Mutations in a minibinder against a Natronorubrum bangense heavy metal transport/detoxification protein

The target is a heavy metal transport/detoxification protein from Natronorubrum bangense.

Target sequence: MIGCRESSDVSYTENTPVRYPTSPKTERSLPSRPETPAMKQTTLEVTGMACDGCEATVTDALEALEGVASATADHEAGEVRVEHDETTVDEITVSGTIEDAGYDVAT

Starting binder sequence: VENDEELKKEKLIKRFKTMHRILKRFEKKYKRAKRNPDGGDGDNLKKLEKIRKKYQAYKDHNDELREKLKEEFGMTDEEIDEILYQ

Backbone model:
């Protein structure tokens, strides 16, 4: 439990009794800016995905589009989330790509 | 410096080509669904209406992109059609 949580091992790494303050509170620093202002996040309701293989099919098709930074499909929630540059690929193209792959997009 | 207008044109052309490909595949789905109603059971009319609405939306969007190519970049319908045959 303790070793698996990472939080305790970070303080006691390498078996050495060296104790140093390892809580610099960096979780709010600059690296938390994953996206530029040009990117849009779109969430689509998608039915017909039954398994992880379906999720991979959808994400592969979307990532093949130029202008898509990332795509995530969740067949249990029936959702697909896409981060894209809407000047290069818009929401209706994203929706049409999912449908072309064989799944239904609501709205 | 850089040709920002040419980059915008290239992006618009890519959007048009991608949407056109999707539109053509949906057109095939629509024609198939319309031709064979006895192949589907029960909710065939609901399926047909969903496909029709999406086909229409994709067609309208593709037409919009074509008009933008003509208006913003001075492309002719002939030039735009050549993009589709590549």
């Amino acid at each position: 439990m303790i070793g698996c949580r990472e939080s305790s091992d970070v303080s006691y790494t390498e078996n050495t009794p060296v104790r140093y303050p390892t809580s610099p509170k960096t979780e709010r620093s600059l690296p938390s800016r994953p996206e530029t202002p040009a990117m849009k996040q779109t969430t689509l309701e998608v039915t017909g995905m039954a398994c992880d293989g379906c999720e991979a099919t959808v994400t592969d098709a979307l990532e093949a589009l130029e202008g898509v930074a990332s795509a995530t499909a969740d067949h249990e929630a029936g959702e697909v989330r896409v981060e894209h540059d809407e000047t290069t690929v818009d929401e209706i193209t994203v929706s049409g790509t999912i449908e072309d792959a064989g799944y239904d997009v609501a709205t | 410096v850089e040709n920002d207008e040419e980059l915008k044109k290239e992006k618009l052309i890519k959007r048009f080509k991608t949407m056109h490909r999707i539109l053509k595949r949906f057109e095939k789905k629509y024609k198939r669904a319309k031709r064979n109603p006895d192949g589907g059971d029960g909710d065939n009319l609901k399926k047909l209406e969903k496909i029709r609405k999406k086909y229409q939306a994709y067609k309208d969007h593709n037409d919009e992109l074509r008009e933008k190519l003509k208006e913003e970049f001075g492309m002719t319908d002939e030039e735009i059609d050549e993009i589709l045959y590549q």

All structures and binding outcomes described here are computed from models of the complex, not measured.

The first mutant is Phe26→Leu + Lys54→Arg. Phe26, in the binder's first helix, rests against target Glu99, while Lys54, in its second helix, forms a salt bridge with Glu99 and a hydrogen bond to the backbone of target Val105. With both mutations in place, the binder is predicted to fall far short of the running best, here the starting design. The model finds no reliable binding position. Arginine keeps the positive charge, so the missing aromatic ring is a plausible cause, but this pair cannot establish that.

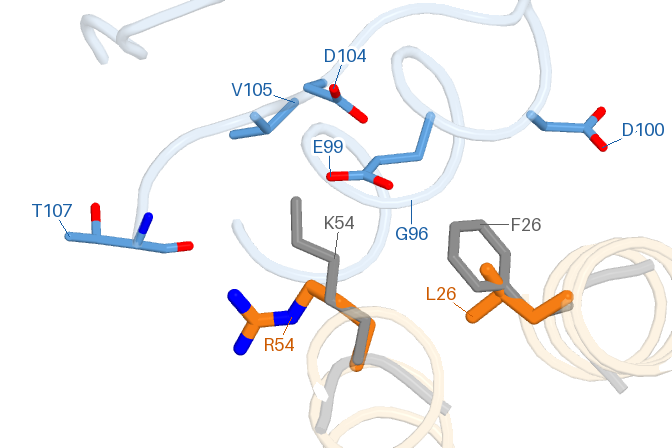
Phe26→Leu + Lys54→Arg on the earlier pose near target Glu99, Asp100 and Val105, with old side chains gray, new ones orange and target residues blue. These views use one predicted model apiece and draw its polar contacts as dashes; a bond that most other predictions lack is treated as absent in the text.

Phe26→Arg + Tyr58→Asp replaces the binder's ring beside target Glu99 and a second-helix tyrosine that lies against Ile92 and Gly96 of the target helix. According to the prediction, this variant binds much worse than the running best, which is kept. No dependable pose emerges. Trading two aromatic surfaces for charges probably removes close packing, and aspartate may also be repelled by this acidic face.

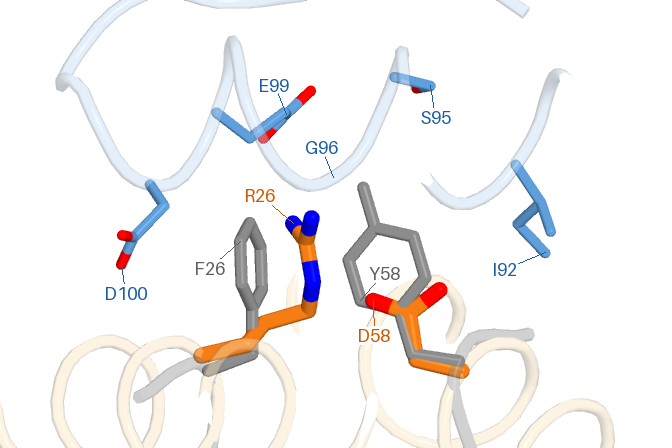
Phe26→Arg + Tyr58→Asp on the earlier pose, near target Ile92, Gly96 and Glu99.

Val1→Ser alters the binder's N-terminal residue, which has no lasting contact with the target. In comparison to the running best, the mutant shows essentially no change in predicted affinity and is not adopted. Serine likewise stays clear of the interface.

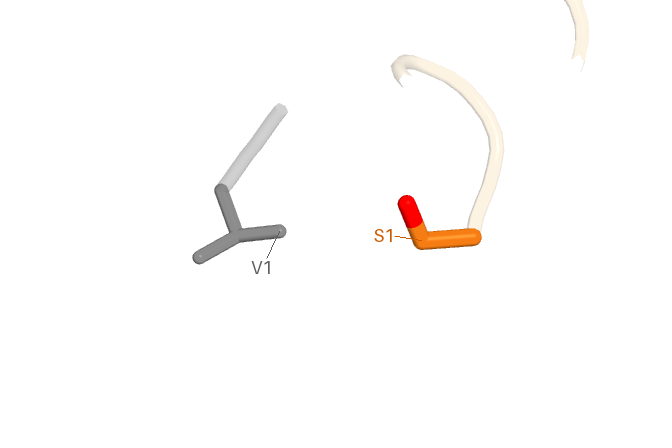
Val1→Ser, with no target residue close enough to draw.

The binder is next changed by Thr18→Gln, at a first-helix position that touches target Thr93. What follows for predicted binding is enhancement, and the mutant becomes the running best. Gln18 lies against target Glu66 and hydrogen-bonds to the backbones of Glu66 and Thr88, both in loops. Binder Lys14 also gains contact with Thr88, although Lys54 loses its bond to target Val105. The longer side chain and its amide appear to reach backbone groups that threonine cannot.

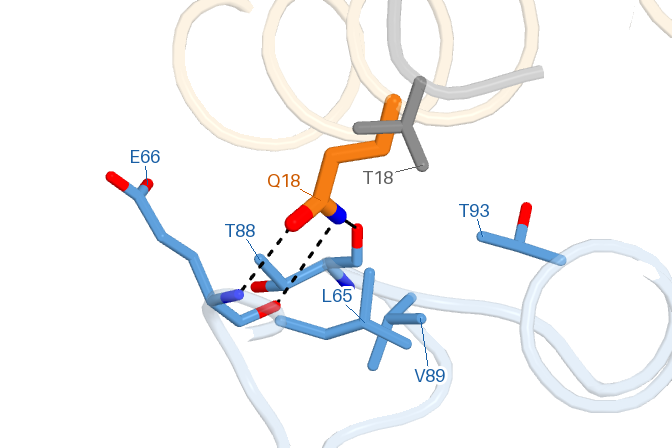
Thr18→Gln among target Leu65, Glu66, Thr88 and Thr93.

Lys14→Trp + Gln18→Trp replaces that glutamine and a first-helix lysine that touches target Thr88 and forms a salt bridge with Glu66. Following these mutations, modelled binding is sharply reduced, and the pair is discarded. Trp14 only grazes Glu66, while Trp18 meets target Leu65 and Thr93 and hydrogen-bonds to Thr97. Binder Lys11 also loses contact with target Thr87, and binder Lys50 its salt bridge with Asp104. The bulky rings probably shift the binder and sacrifice the glutamine's backbone bonds, though their separate effects are unknown.

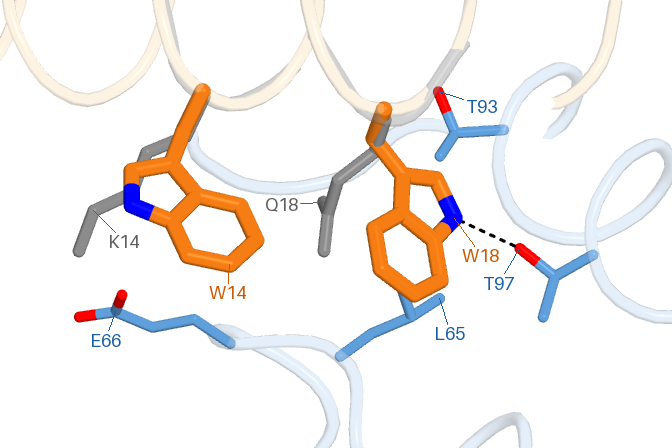
Lys14→Trp + Gln18→Trp near target Leu65, Glu66, Thr93 and Thr97.

Arg15→Met + Ile22→Val alters two more first-helix residues. Arg15 touches target Thr87 and Thr88 and forms a salt bridge with Asp90, and Ile22 covers target Thr93, Gly96 and Thr97. When the pair is applied, binding should persist about unchanged, so the running best stays. Met15 lies along the target loop from Thr87 to Asp90, with a main-chain hydrogen bond to Thr88, and Val22 retains only Gly96. Binder Gln18 gains contact with target Leu65 but loses its bond to Thr88. Methionine's packing may offset the lost salt bridge.

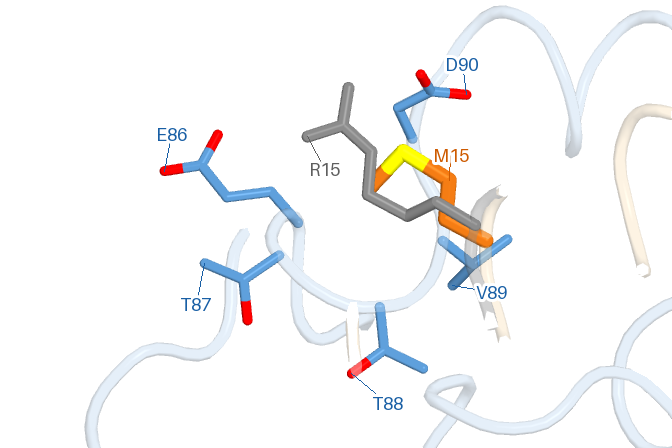
Arg15→Met beside target Thr87, Thr88, Val89 and Asp90.

Lys11→Ala + Lys14→Thr shortens two lysines in the binder's first helix. Lys11 forms a salt bridge with target Asp85 and touches Thr87, while Lys14 pairs with Glu66 and touches Thr88. With these mutations in place, the binder is predicted to outperform the running best and replaces it. Both salt bridges disappear, yet Ala11 still touches Thr87, Thr14 still meets Glu66 and Thr88, and binder Arg15 gains a main-chain hydrogen bond with Thr88. Smaller side chains may let the helix settle against the target loops, but neither mutation can be credited alone.

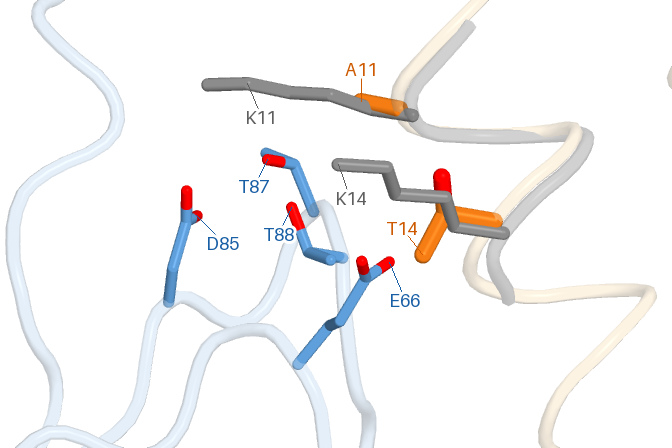
Lys11→Ala + Lys14→Thr near target Glu66, Asp85, Thr87 and Thr88.

Lys54→Arg is now tested alone, at the binder's salt bridge with target Glu99. According to the prediction, the variant binds no differently from the running best and is set aside. Arginine keeps both the packing and the ion pair, suggesting that either basic residue serves here.

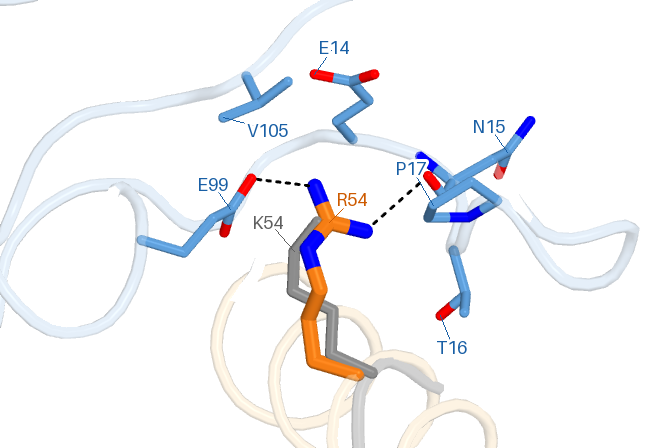
Lys54→Arg with target Glu99, Val105 and the stretch from Glu14 to Pro17.

Arg15→Phe replaces the binder residue that pairs with target Asp90, lies against Thr88 and bonds to it through the main chain. In comparison to the running best, the mutant shows a large loss of predicted affinity and is rejected. Its position on the target becomes uncertain. Because methionine is tolerated here in a double mutant, loss of charge is unlikely to be the whole reason. A rigid ring may fit poorly where a flexible chain can follow the loop.

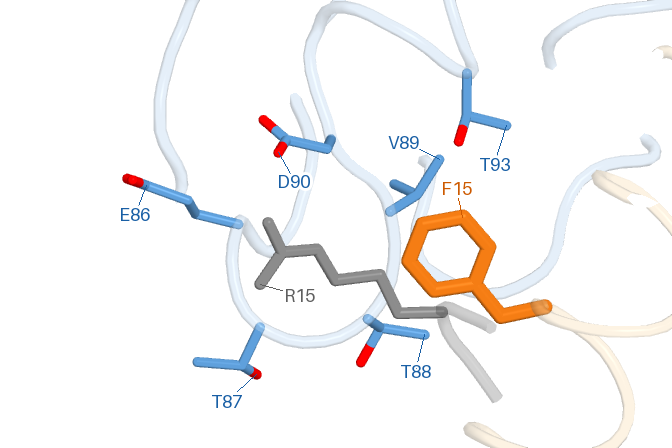
Arg15→Phe near target Thr87, Thr88, Val89 and Asp90.

The binder is then changed by Arg25→Lys, at a first-helix salt bridge with Asp100 of the target helix. What follows for computed binding is no net effect, and arginine is retained. Lysine preserves the packing and the salt bridge, so either long, positive side chain seems adequate.

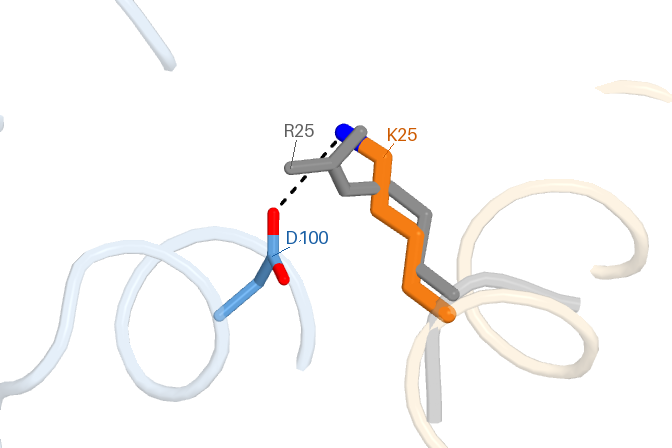
Arg25→Lys beside target Asp100.

Lys54→Arg + Glu82→Tyr combines the exchange opposite target Glu99 with a mutation in the binder's third helix, where Glu82 makes no stable target contact. Following these mutations, predicted binding is enhanced, and both enter the running best. Arg54 pairs with Glu99 as before, and Tyr82 stays off the target. Since Lys54→Arg alone is neutral, the gain seems to need Tyr82, by itself or in combination. The contacts do not explain it, although removing a negative charge might help against an acidic target.

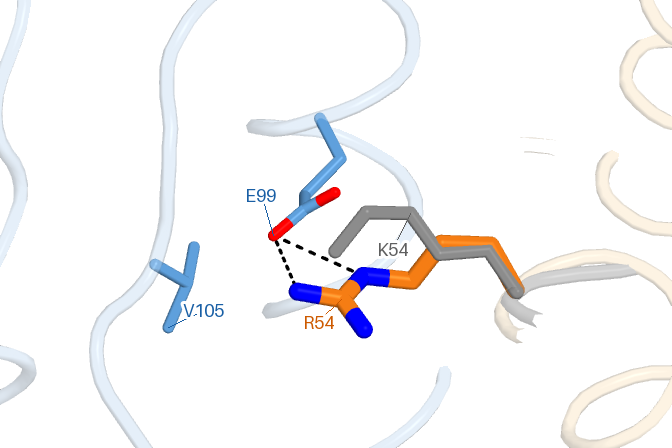
Lys54→Arg near target Glu99 and Val105.

Ala11→Arg + Lys29→Ala alters both ends of the binder's first helix, where Ala11 touches target Thr87 and Lys29 now forms a salt bridge with Asp100. When these mutations are applied, binding should weaken, and they are not kept. Arg11 touches Thr87 without gaining a salt bridge, and Ala29 no longer reaches the target. The lost ion pair, renewed bulk at position 11, or both could be responsible.

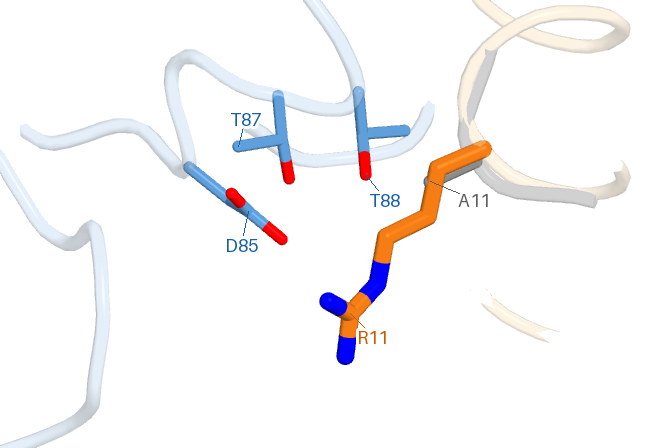
Ala11→Arg near target Asp85, Thr87 and Thr88.

Val1→Ser is tested on the current background, where the binder's terminal valine still has no persistent target contact. With serine in place, the binder is predicted to outperform the running best, and the mutation is carried forward. Serine makes no lasting contact either. The interface offers no explanation, and the earlier neutral result for this mutation argues against a general preference.

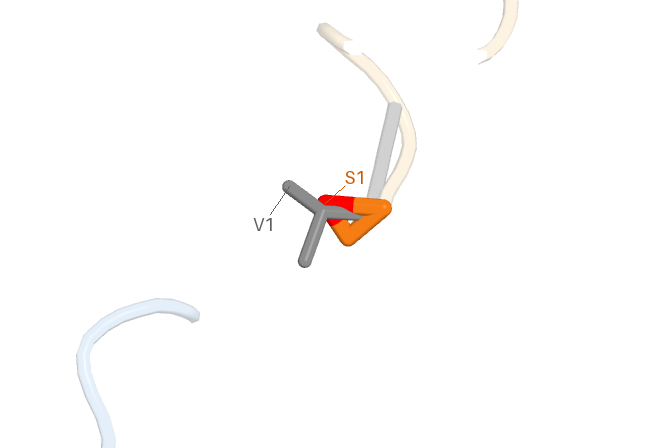
Val1→Ser, with no target residue within drawing range.

Phe26→Leu alone replaces the binder ring that now rests on target Glu99 and Asp100. According to the prediction, the variant binds far worse than the running best, so phenylalanine stays. The model cannot place the binder with confidence. Leucine is also hydrophobic, which suggests that the ring's size and flat shape matter against the target helix. This mutation could by itself account for the first mutant's result.

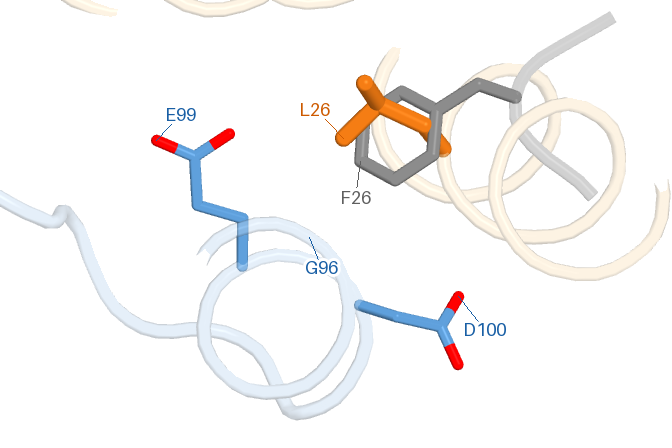
Phe26→Leu near target Gly96, Glu99 and Asp100.

Phe26→Leu + Asn62→Ala couples the same replacement opposite target Glu99 and Asp100 with one at a second-helix binder residue that has no regular target contact. In comparison to the running best, the mutant shows a steep loss of predicted affinity and is dropped. Again there is no reliable pose. Loss of the ring is probably sufficient, and Ala62 does not compensate.

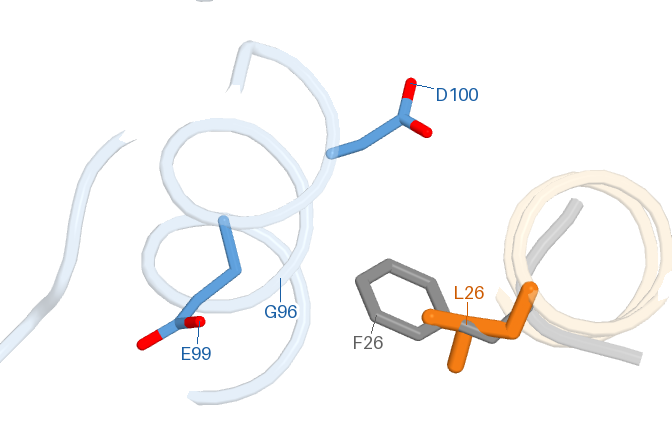
Phe26→Leu on the earlier pose, near target Gly96, Glu99 and Asp100.

The binder is changed by Asn36→Glu + Leu48→Phe, in a loop and the second helix respectively, where neither residue engages the target. What follows for modelled binding is no appreciable effect, and the running best stands. The new side chains also remain outside the interface, which likely explains the tolerance.

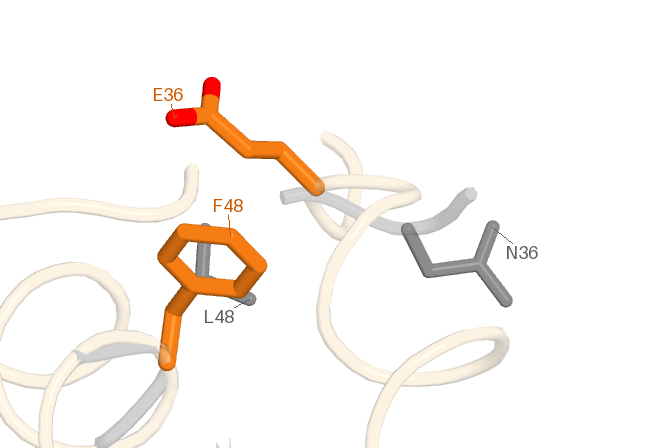
Asn36→Glu + Leu48→Phe, with no target residue close enough to draw.

Met19→Ala trims a first-helix binder residue that only brushes target Ile92 and Thr93. Following the mutation, predicted binding is essentially unaltered, and methionine is retained. Ala19 stays in faint contact with Thr93. Binder Arg15 gains contact with target Thr87, and binder Tyr58 gains hydrogen bonds to Glu99 and the Gly96 backbone. These bring no net benefit, and position 19 appears marginal.

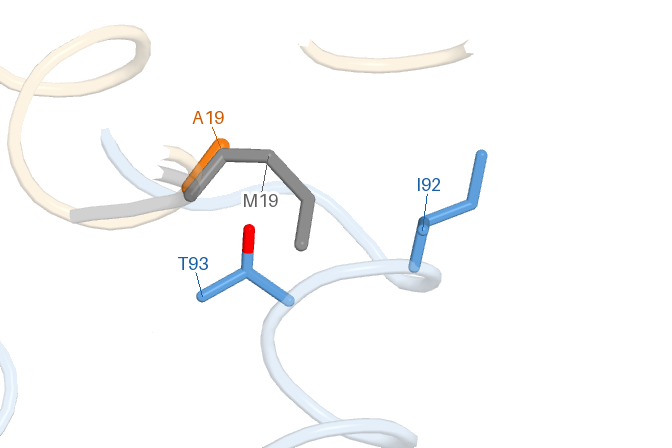
Met19→Ala near target Ile92 and Thr93.

Ile22→Val alone shortens the binder side chain lying over target Gly96 and Thr97. When it is applied, binding should remain about the same, and it is not adopted. Valine keeps Gly96 but loses Thr97, as in the earlier double mutant. Covering the glycine, which leaves the helix surface open, may be all this position needs to do.

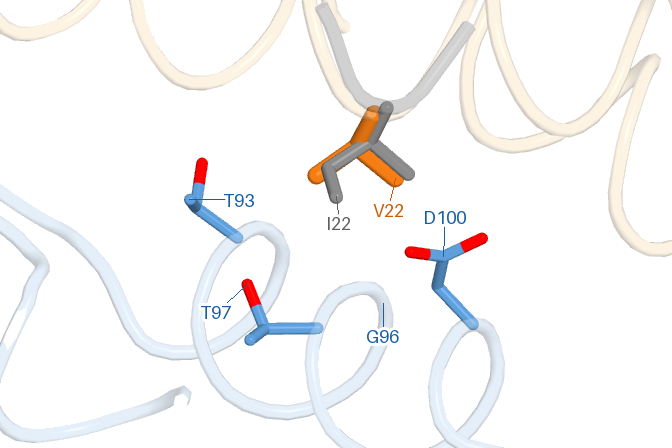
Ile22→Val near target Thr93, Gly96, Thr97 and Asp100.

Lys28→Met + Phe73→Tyr alters residues in the binder's first and second helices that make no sustained target contact. With both in place, the binder is predicted to match the running best, which is kept. Neither replacement reaches the target, consistent with the unchanged outcome.

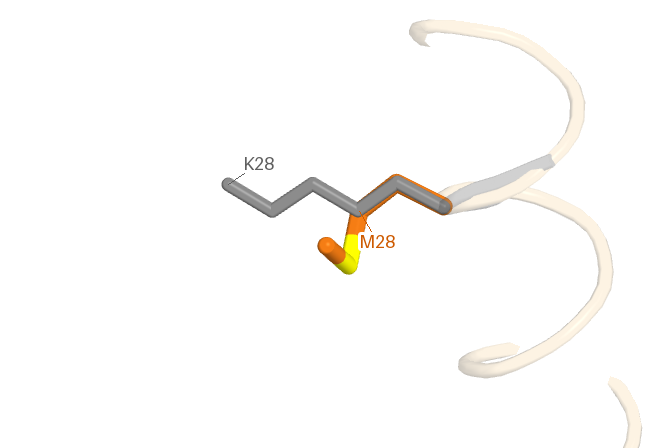
Lys28→Met, with no target residue close enough to draw.

The overall best design carries Val1→Ser + Lys11→Ala + Lys14→Thr + Thr18→Gln + Lys54→Arg + Glu82→Tyr. It has a confidently modelled interface and is predicted to bind far better than the starting design.

Final binder sequence: SENDEELKKEALITRFKQMHRILKRFEKKYKRAKRNPDGGDGDNLKKLEKIRKRYQAYKDHNDELREKLKEEFGMTDEEIDYILYQ

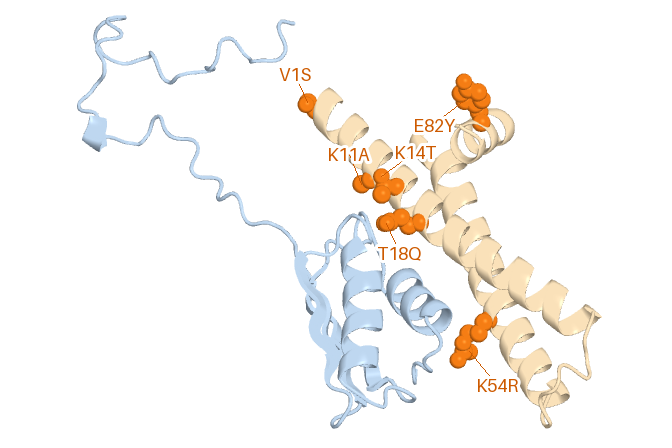
The final complex, with the target pale blue, the binder pale orange and side chains that differ from the start as orange spheres.

Against the target helix, the predictions favor close packing bordered by positive charges. Binder Phe26 on target Glu99 and Asp100 is the clearest requirement, and isoleucine or valine at binder position 22 covers Gly96. Binder Tyr58 lies on target Ile92 and Gly96, and His61 touches Ile92 and hydrogen-bonds to Asp90, though neither is tested alone. Arginine or lysine suits binder positions 25 and 54, opposite target Asp100 and Glu99. Binder Lys29 and Lys50 add salt bridges to Asp100 and Asp104.

At the target loops, the predictions favor fit and backbone hydrogen bonding over additional charge. This means glutamine at binder position 18 for target Glu66 and Thr88, small residues together at binder positions 11 and 14, and a long, flexible side chain at 15 beside target Asp90. They disfavor replacing binder Phe26, placing phenylalanine at 15, introducing tryptophans together at 14 and 18, and combining arginine at 11 with alanine at 29.